Client: A phenylalanine on one of the target's helices lies among side chains from all three helices of my 81-residue minibinder. The target is a flavodoxin-like domain-containing protein from Eubacteriales.

Target: MKTAVAYYSLGGTTRSYARAEAKARNADLIELTPKTPYNRFTAFVRGCPEAVKQKAVALDGMPLFVGYDRVVLMAPVWAGYPAPVFNSAVELLPPGTEVEVILVSGSGNSEKSRAKVRLQIKKRGCTLTAQRDIRASR

Starting binder: QRYGPFTKEEIERFVAFVREYRRVEEPQRDAEDFGPELFDGALELGRLVERALDPEASDGERARLLARLDAIMDYHLDGSA

Structure prediction before any mutation:
Amino acid sequence: MKTAVAYYSLGGTTRSYARAEAKARNADLIELTPKTPYNRFTAFVRGCPEAVKQKAVALDGMPLFVGYDRVVLMAPVWAGYPAPVFNSAVELLPPGTEVEVILVSGSGNSEKSRAKVRLQIKKRGCTLTAQRDIRASR
Amino acid sequence: QRYGPFTKEEIERFVAFVREYRRVEEPQRDAEDFGPELFDGALELGRLVERALDPEASDGERARLLARLDAIMDYHLDGSA
Repeated sequence: MKTAVAYYSLGGTTRSYARAEAKARNADLIELTPKTPYNRFTAFVRGCPEAVKQKAVALDGMPLFVGYDRVVLMAPVWAGYPAPVFNSAVELLPPGTEVEVILVSGSGNSEKSRAKVRLQIKKRGCTLTAQRDIRASR
Repeated sequence: QRYGPFTKEEIERFVAFVREYRRVEEPQRDAEDFGPELFDGALELGRLVERALDPEASDGERARLLARLDAIMDYHLDGSA
């Protein structure tokens, strides 16, 4: 089964877990970069509202998920939701793709958004096979 | 620095953000869009920014207020760094 780990990271913590996940799965590692970057301030004032609304944002480059049987999406949690780059990744998924979601946060708790993320993946025509949180140490 | 860990542009953008939320103070609609915790956090940040930009604020008071701003942002970003 050909697998990609696709991730967004603000400060590098999600990137570290994504690297470990890709190695453990023998998967390709794909970094997703927003065209308009975030810092901590813009992540709060712009990114948190975008995340809560599950809004996609423009990505830098042209990442593609064609050719993968499974995509593991990894992102931090902002205001209880995956960061907005996650929504951009969902829009890139070919329908029929098997999807795992792994969110990385200090609390390890994304329960607020769990049902909405599941519905989002289903609406994309994909199969959500795992949805879990990692509680990151600082 | 006068603005702590933030640039002047970042502070001005945040003030504009808070003023927009004050202008659309329909609690039900805003709570559905952001949830009460995020909306309350944004309003508190706006008040703290206004106090930190007060020319009469001491350097110690300004530093303390800006540290609180940083803590509020860190809380809502759930330790994302």

Consultant: That is the target's Phe44, which forms a hydrophobic patch with Phe41, Val45 and Pro49. All structures and binding effects here are computed, not measured at the bench.

Client: The first trial puts valine in place of the binder's terminal Ala81, which grazes target residues Leu10 to Thr13. Does it bind more or less avidly?

Consultant: Apparently neither; predicted binding is unchanged, and the start remains the incumbent. Valine's backbone hydrogen-bonds to target Gly11, an interaction that needs no particular side chain.

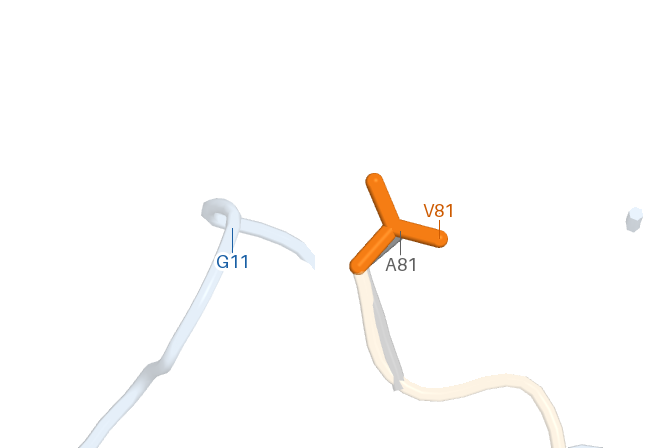
Valine in place of Ala81 beside target Gly11, with the old side chain gray, the new orange and target residues blue. The close-ups each come from a single predicted structure, whose polar contacts are dashed; only those that persist from model to model count as bonds in the text.

Client: Next come leucine in place of Glu10, which rests on target Phe41, and threonine in place of Asp78, which hydrogen-bonds to the target's Ser105–Ser107 loop. Is binding expected to hold, rise or fall?

Consultant: It is likely to fall, so neither stays. No reliable bound structure emerges. Losing aspartate's hydrogen bonds is a plausible cause, but the changes cannot be separated.

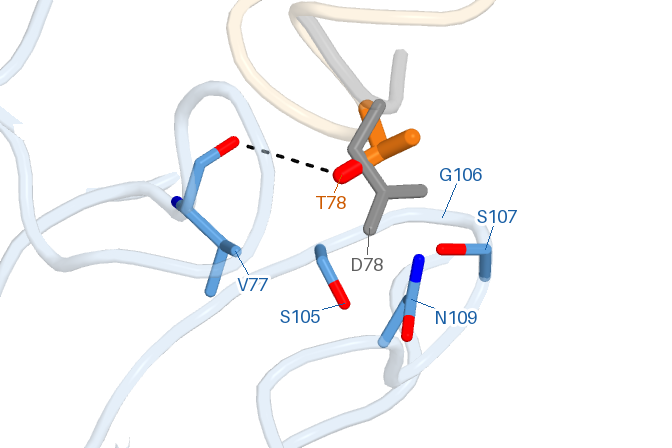
Threonine in place of Asp78, with target Ser105, Gly106 and Ser107.

Client: Consider phenylalanine in place of Tyr21 and isoleucine in place of Ala42, in the first and second helices. The old residues only brush target Pro49 and Phe44, respectively. Is this worth pursuing?

Consultant: Yes, it is predicted to bind far better and becomes the incumbent. Ile42 nestles against target Phe44, Val45 and Pro49, while Phe21 makes no lasting contact. Filling that hydrophobic space probably helps, though neither change is tested alone.

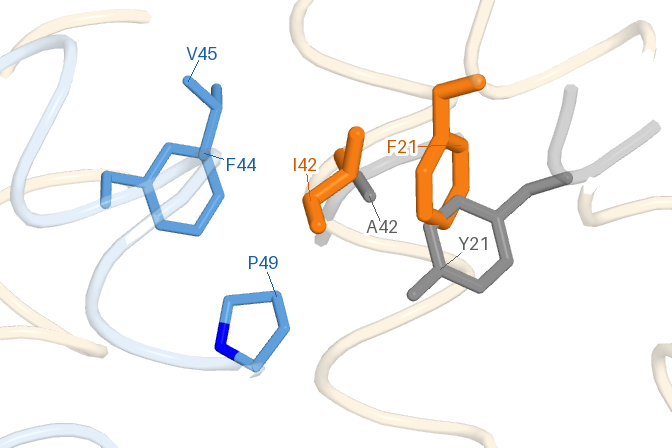
Isoleucine in place of Ala42 and phenylalanine in place of Tyr21, with target Phe44, Val45 and Pro49.

Client: Tell me whether phenylalanine in place of that Ile42 affects binding, together with tyrosine in place of Leu38, which touches target Phe44, Cys48 and Pro49.

Consultant: It seems to: modelled binding weakens greatly, and both are dropped. Tyr38 keeps leucine's partners, but Phe42 has no stable hold on the target. Aromatic rings may be too bulky here.

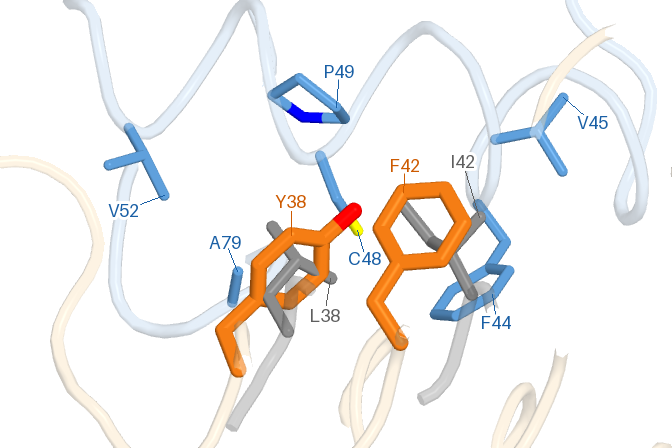
Tyrosine in place of Leu38 and phenylalanine in place of Ile42, with target Phe44, Cys48 and Pro49.

Client: Now take arginine in place of Gln28, a loop residue without regular target contact, and valine in place of Ala81, whose backbone now bonds to target Gly11, Gly12 and Thr13. Is binding more or less avid?

Consultant: Predicted binding looks unchanged, so the incumbent stands. Val81 trades those hydrogen bonds for packing against target Thr13, and binder Ser80 loses its bond to target Trp78. The tail seems to tolerate rearrangement.

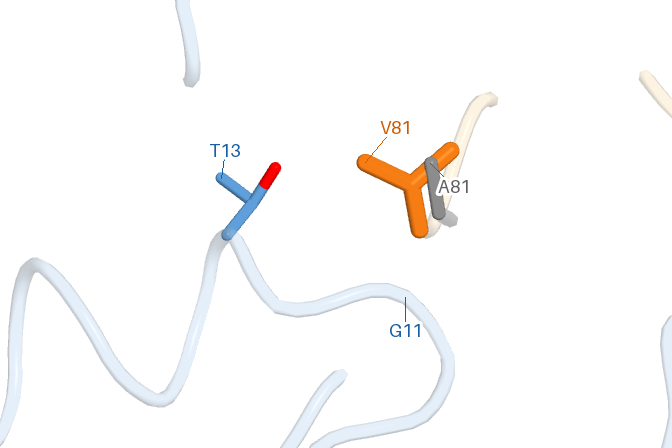
Valine in place of Ala81, with target Gly11 and Thr13.

Client: What should I expect from valine in place of Leu38, on the hydrophobic patch, plus tyrosine in place of His76? That third-helix histidine touches target Phe44 and shares a backbone hydrogen bond with target Ala79.

Consultant: A likely loss of binding, so neither is kept. Tyr76 preserves both interactions, whereas the shorter Val38 no longer reaches target Phe44. Binder Asp74 also loses a salt bridge to target Arg138. Either change could be responsible.

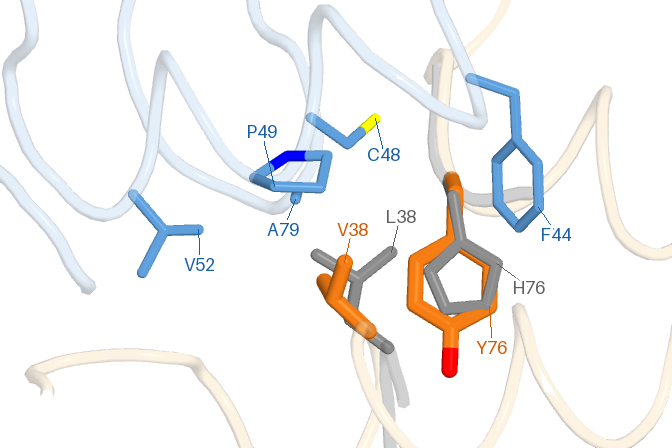
Tyrosine in place of His76 and valine in place of Leu38, with target Phe44, Cys48 and Ala79.

Client: Is isoleucine in place of Leu45, with phenylalanine in place of Met73, worth pursuing? Both old residues touch target Phe41 and Phe44; leucine also reaches the target's Val45, and methionine its Arg40.

Consultant: No, it is predicted to bind worse. Phe73 keeps methionine's partners, while Ile45 retains only Phe44. The rigid ring or the branching near the helix backbone may fit poorly.

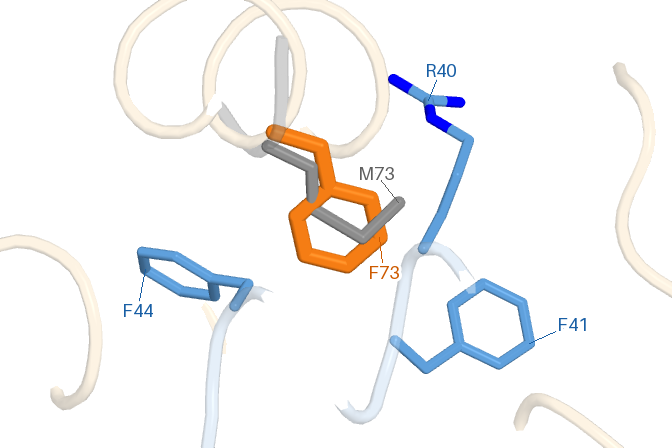
Phenylalanine in place of Met73, with target Arg40, Phe41 and Phe44.

Client: Tell me whether arginine in place of Leu77 matters. This third-helix leucine lies against target Arg40, Ala43, Phe44 and Trp78.

Consultant: It seems to: computed binding weakens sharply, so leucine stays. Arginine loses target Phe44, and the hydrogen bonds from binder Asp70 to target Arg40 and binder Asp78 to target Ser105 disappear. A positive charge probably suits this largely hydrophobic spot badly, especially beside another arginine.

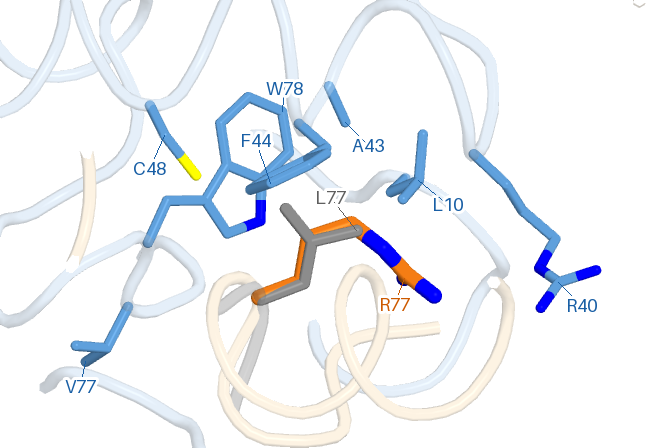
Arginine in place of Leu77, with target Arg40, Ala43, Phe44 and Trp78.

Client: Binder Ile72 touches target Phe44, as Met73 does. With valine in place of Ile72 and glutamate in place of Met73, is binding more or less avid?

Consultant: Far less avid in the prediction, and both are discarded. Val72 still meets Phe44. Glu73 forms a salt bridge with target Arg40 but leaves target Phe41, suggesting that a charge pair cannot replace nonpolar cover over those rings.

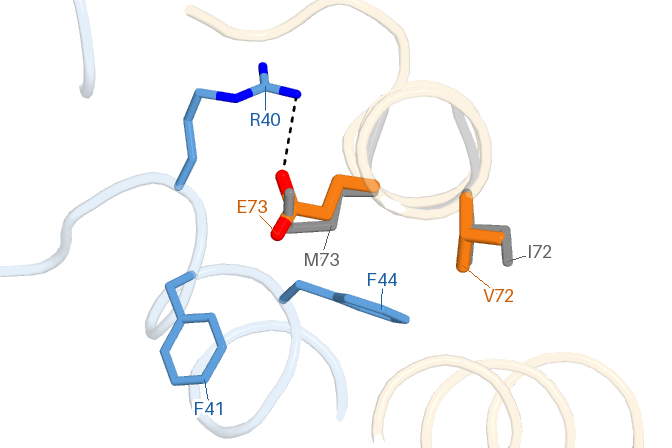
Glutamate in place of Met73 and valine in place of Ile72, with target Arg40, Phe41 and Phe44.

Client: Would arginine in place of His76 and histidine in place of Leu77 keep, gain or lose binding? Both old residues lean on target Phe44.

Consultant: They are likely to lose a great deal, leaving the incumbent in place. With no trustworthy pose, I can only infer that a polar residue at binder position 77 is again costly.

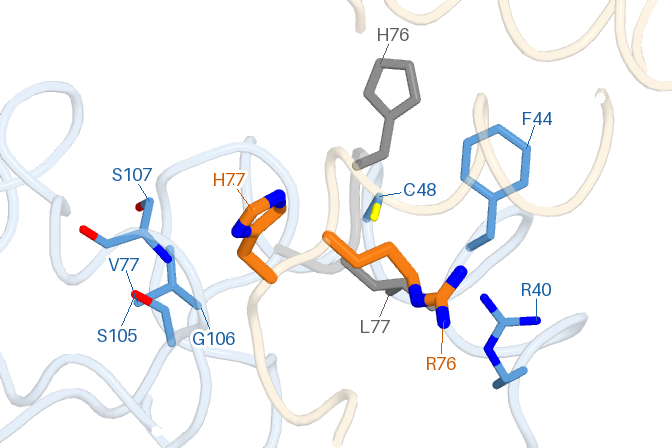
Histidine in place of Leu77 and arginine in place of His76, laid onto the incumbent's pose near target Arg40, Phe44 and Cys48.

Client: Is phenylalanine in place of Leu77, with leucine in place of Asp78, worth pursuing? The originals engage the target's hydrophobic patch and serine loop, respectively.

Consultant: No, predicted binding is far worse, and the binder's placement is uncertain. Leucine cannot reproduce a carboxylate's hydrogen bonds, and phenylalanine may crowd its site.

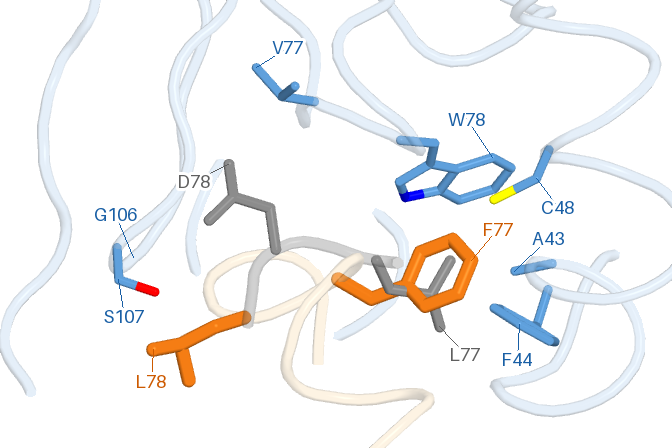
Leucine in place of Asp78 and phenylalanine in place of Leu77, with target Phe44, Trp78 and Ser107.

Client: Tell me whether aspartate in place of Gly35 and alanine in place of Leu45 affect binding. The loop glycine has no persistent target contact; the leucine touches target Phe41, Phe44 and Val45.

Consultant: They seem to: modelled binding improves greatly, making this the incumbent. Asp35 meets target Val52 and forms a salt bridge with target Lys112. Ala45 touches only Phe44, but binder Phe6 and Phe14 gain contacts on the patch, while binder Phe34 and Leu38 give some up. The charge pair, the repacking or both may explain it.

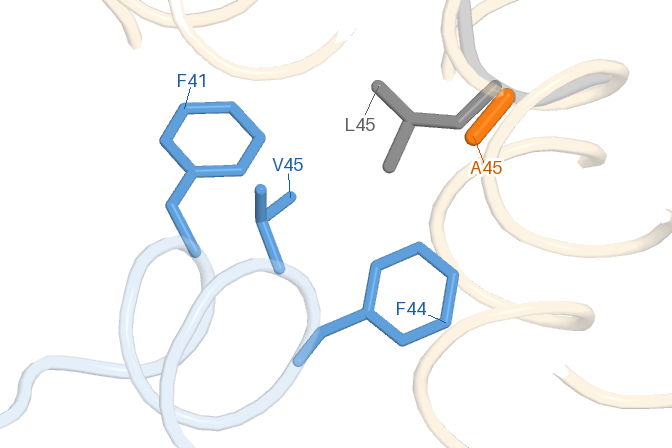
Alanine in place of Leu45, with target Phe41, Phe44 and Val45.

Client: First-helix Phe17 rests on target Thr42 and Val45. With glutamine in place of Phe17, is binding more or less avid?

Consultant: More avid, by the prediction, so glutamine joins the incumbent. It keeps only the Val45 contact, which does not explain the gain.

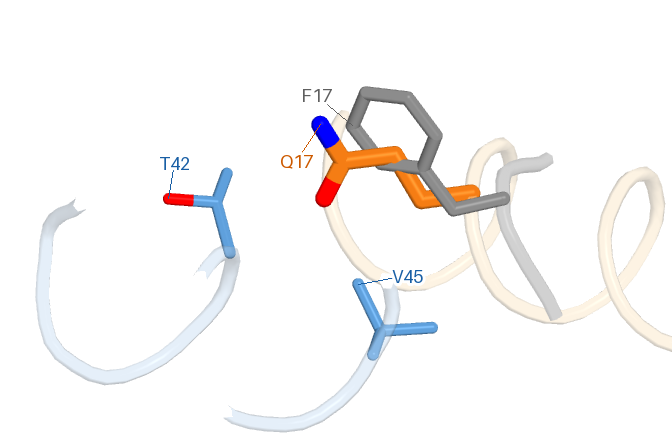
Glutamine in place of Phe17, with target Thr42 and Val45.

Client: Binder Ser80 hydrogen-bonds to target Trp78. Is aspartate in place of Ser80 expected to keep, gain or lose binding?

Consultant: It is likely to keep it, so serine stays. Aspartate hydrogen-bonds to target Ser9, Thr14 and the backbone between them, a natural setting for a negative charge. However, binder Asp78 and Ala81 lose some of their bonds, perhaps cancelling the benefit.

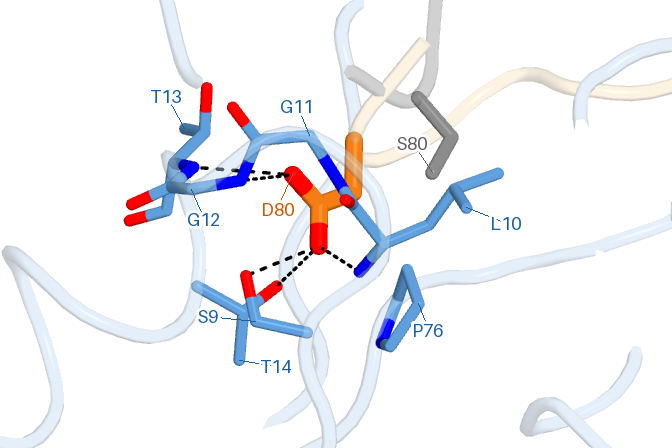
Aspartate in place of Ser80, with target Ser9 through Thr14 and Pro76.

Client: Is serine in place of both Gly41 and Ile42 worth pursuing? The glycine skims target Phe44, and the isoleucine covers target Phe44, Val45 and Pro49.

Consultant: No, it is predicted to bind worse. Both serines merely graze Phe44, probably being too small and polar to cover the patch.

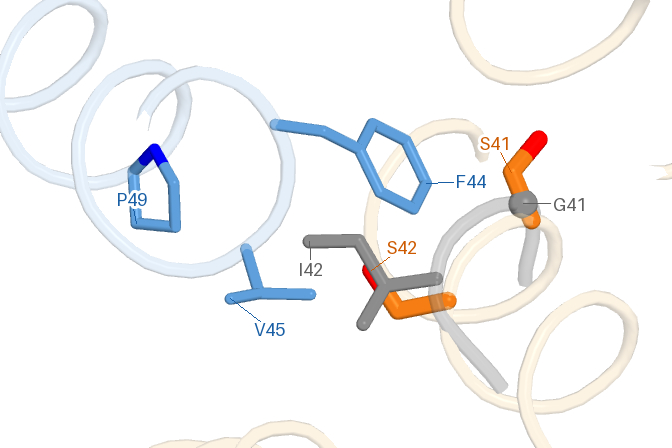
Serine in place of Ile42 and Gly41, with target Phe44, Val45 and Pro49.

Client: Tell me whether serine in place of Ala81, whose backbone bonds to target Gly11 through Thr13, affects binding.

Consultant: It doesn't appear to in the prediction, so alanine remains. Serine keeps those bonds and adds one to target Thr13, which may simply replace a bond to water.

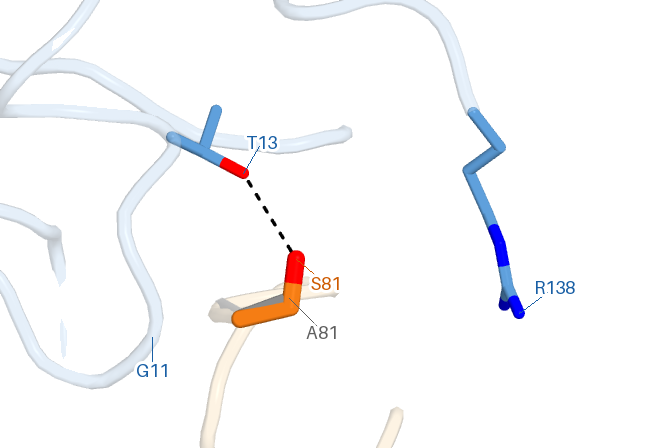
Serine in place of Ala81, with target Gly11, Thr13 and Arg138.

Client: Which design comes out best overall?

Consultant: The one carrying Gln17, Phe21, Asp35, Ile42 and Ala45. It is predicted to bind far better than the start, with a confidently modelled interface.

Its sequence: QRYGPFTKEEIERFVAQVREFRRVEEPQRDAEDFDPELFDGILEAGRLVERALDPEASDGERARLLARLDAIMDYHLDGSA

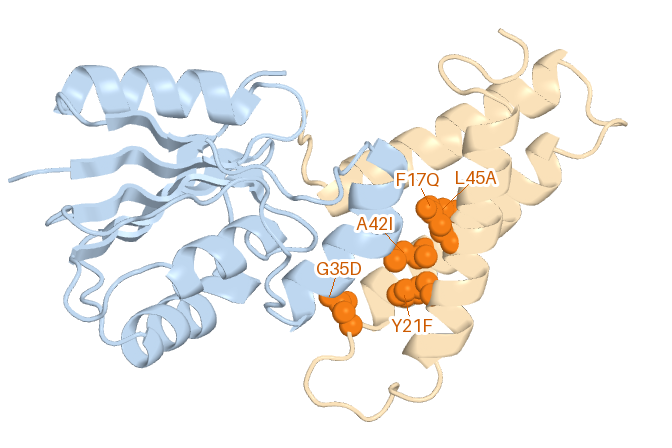
The final complex, with the target pale blue, the binder pale orange and side chains differing from the start as orange spheres.

Client: What does this target want from a binder?

Consultant: The predictions favor well-fitted nonpolar cover around target Phe41, Phe44, Val45 and Pro49, supplied by binder Leu38, Ile42, Met73 and Leu77. Of these, only Leu77 is tested alone. More bulk is not always preferred, since the best design has alanine at binder position 45 and glutamine at 17. Around the patch, they favor designs with carboxylates at binder position 78, facing the target's serine loop, and 35, facing its Lys112.

They argue against charged or polar residues at binder positions 42, 73 and 77, aromatic rings there or at 38, and replacing Asp78. Extra hydrogen bonds from binder positions 80 and 81 bring no predicted gain.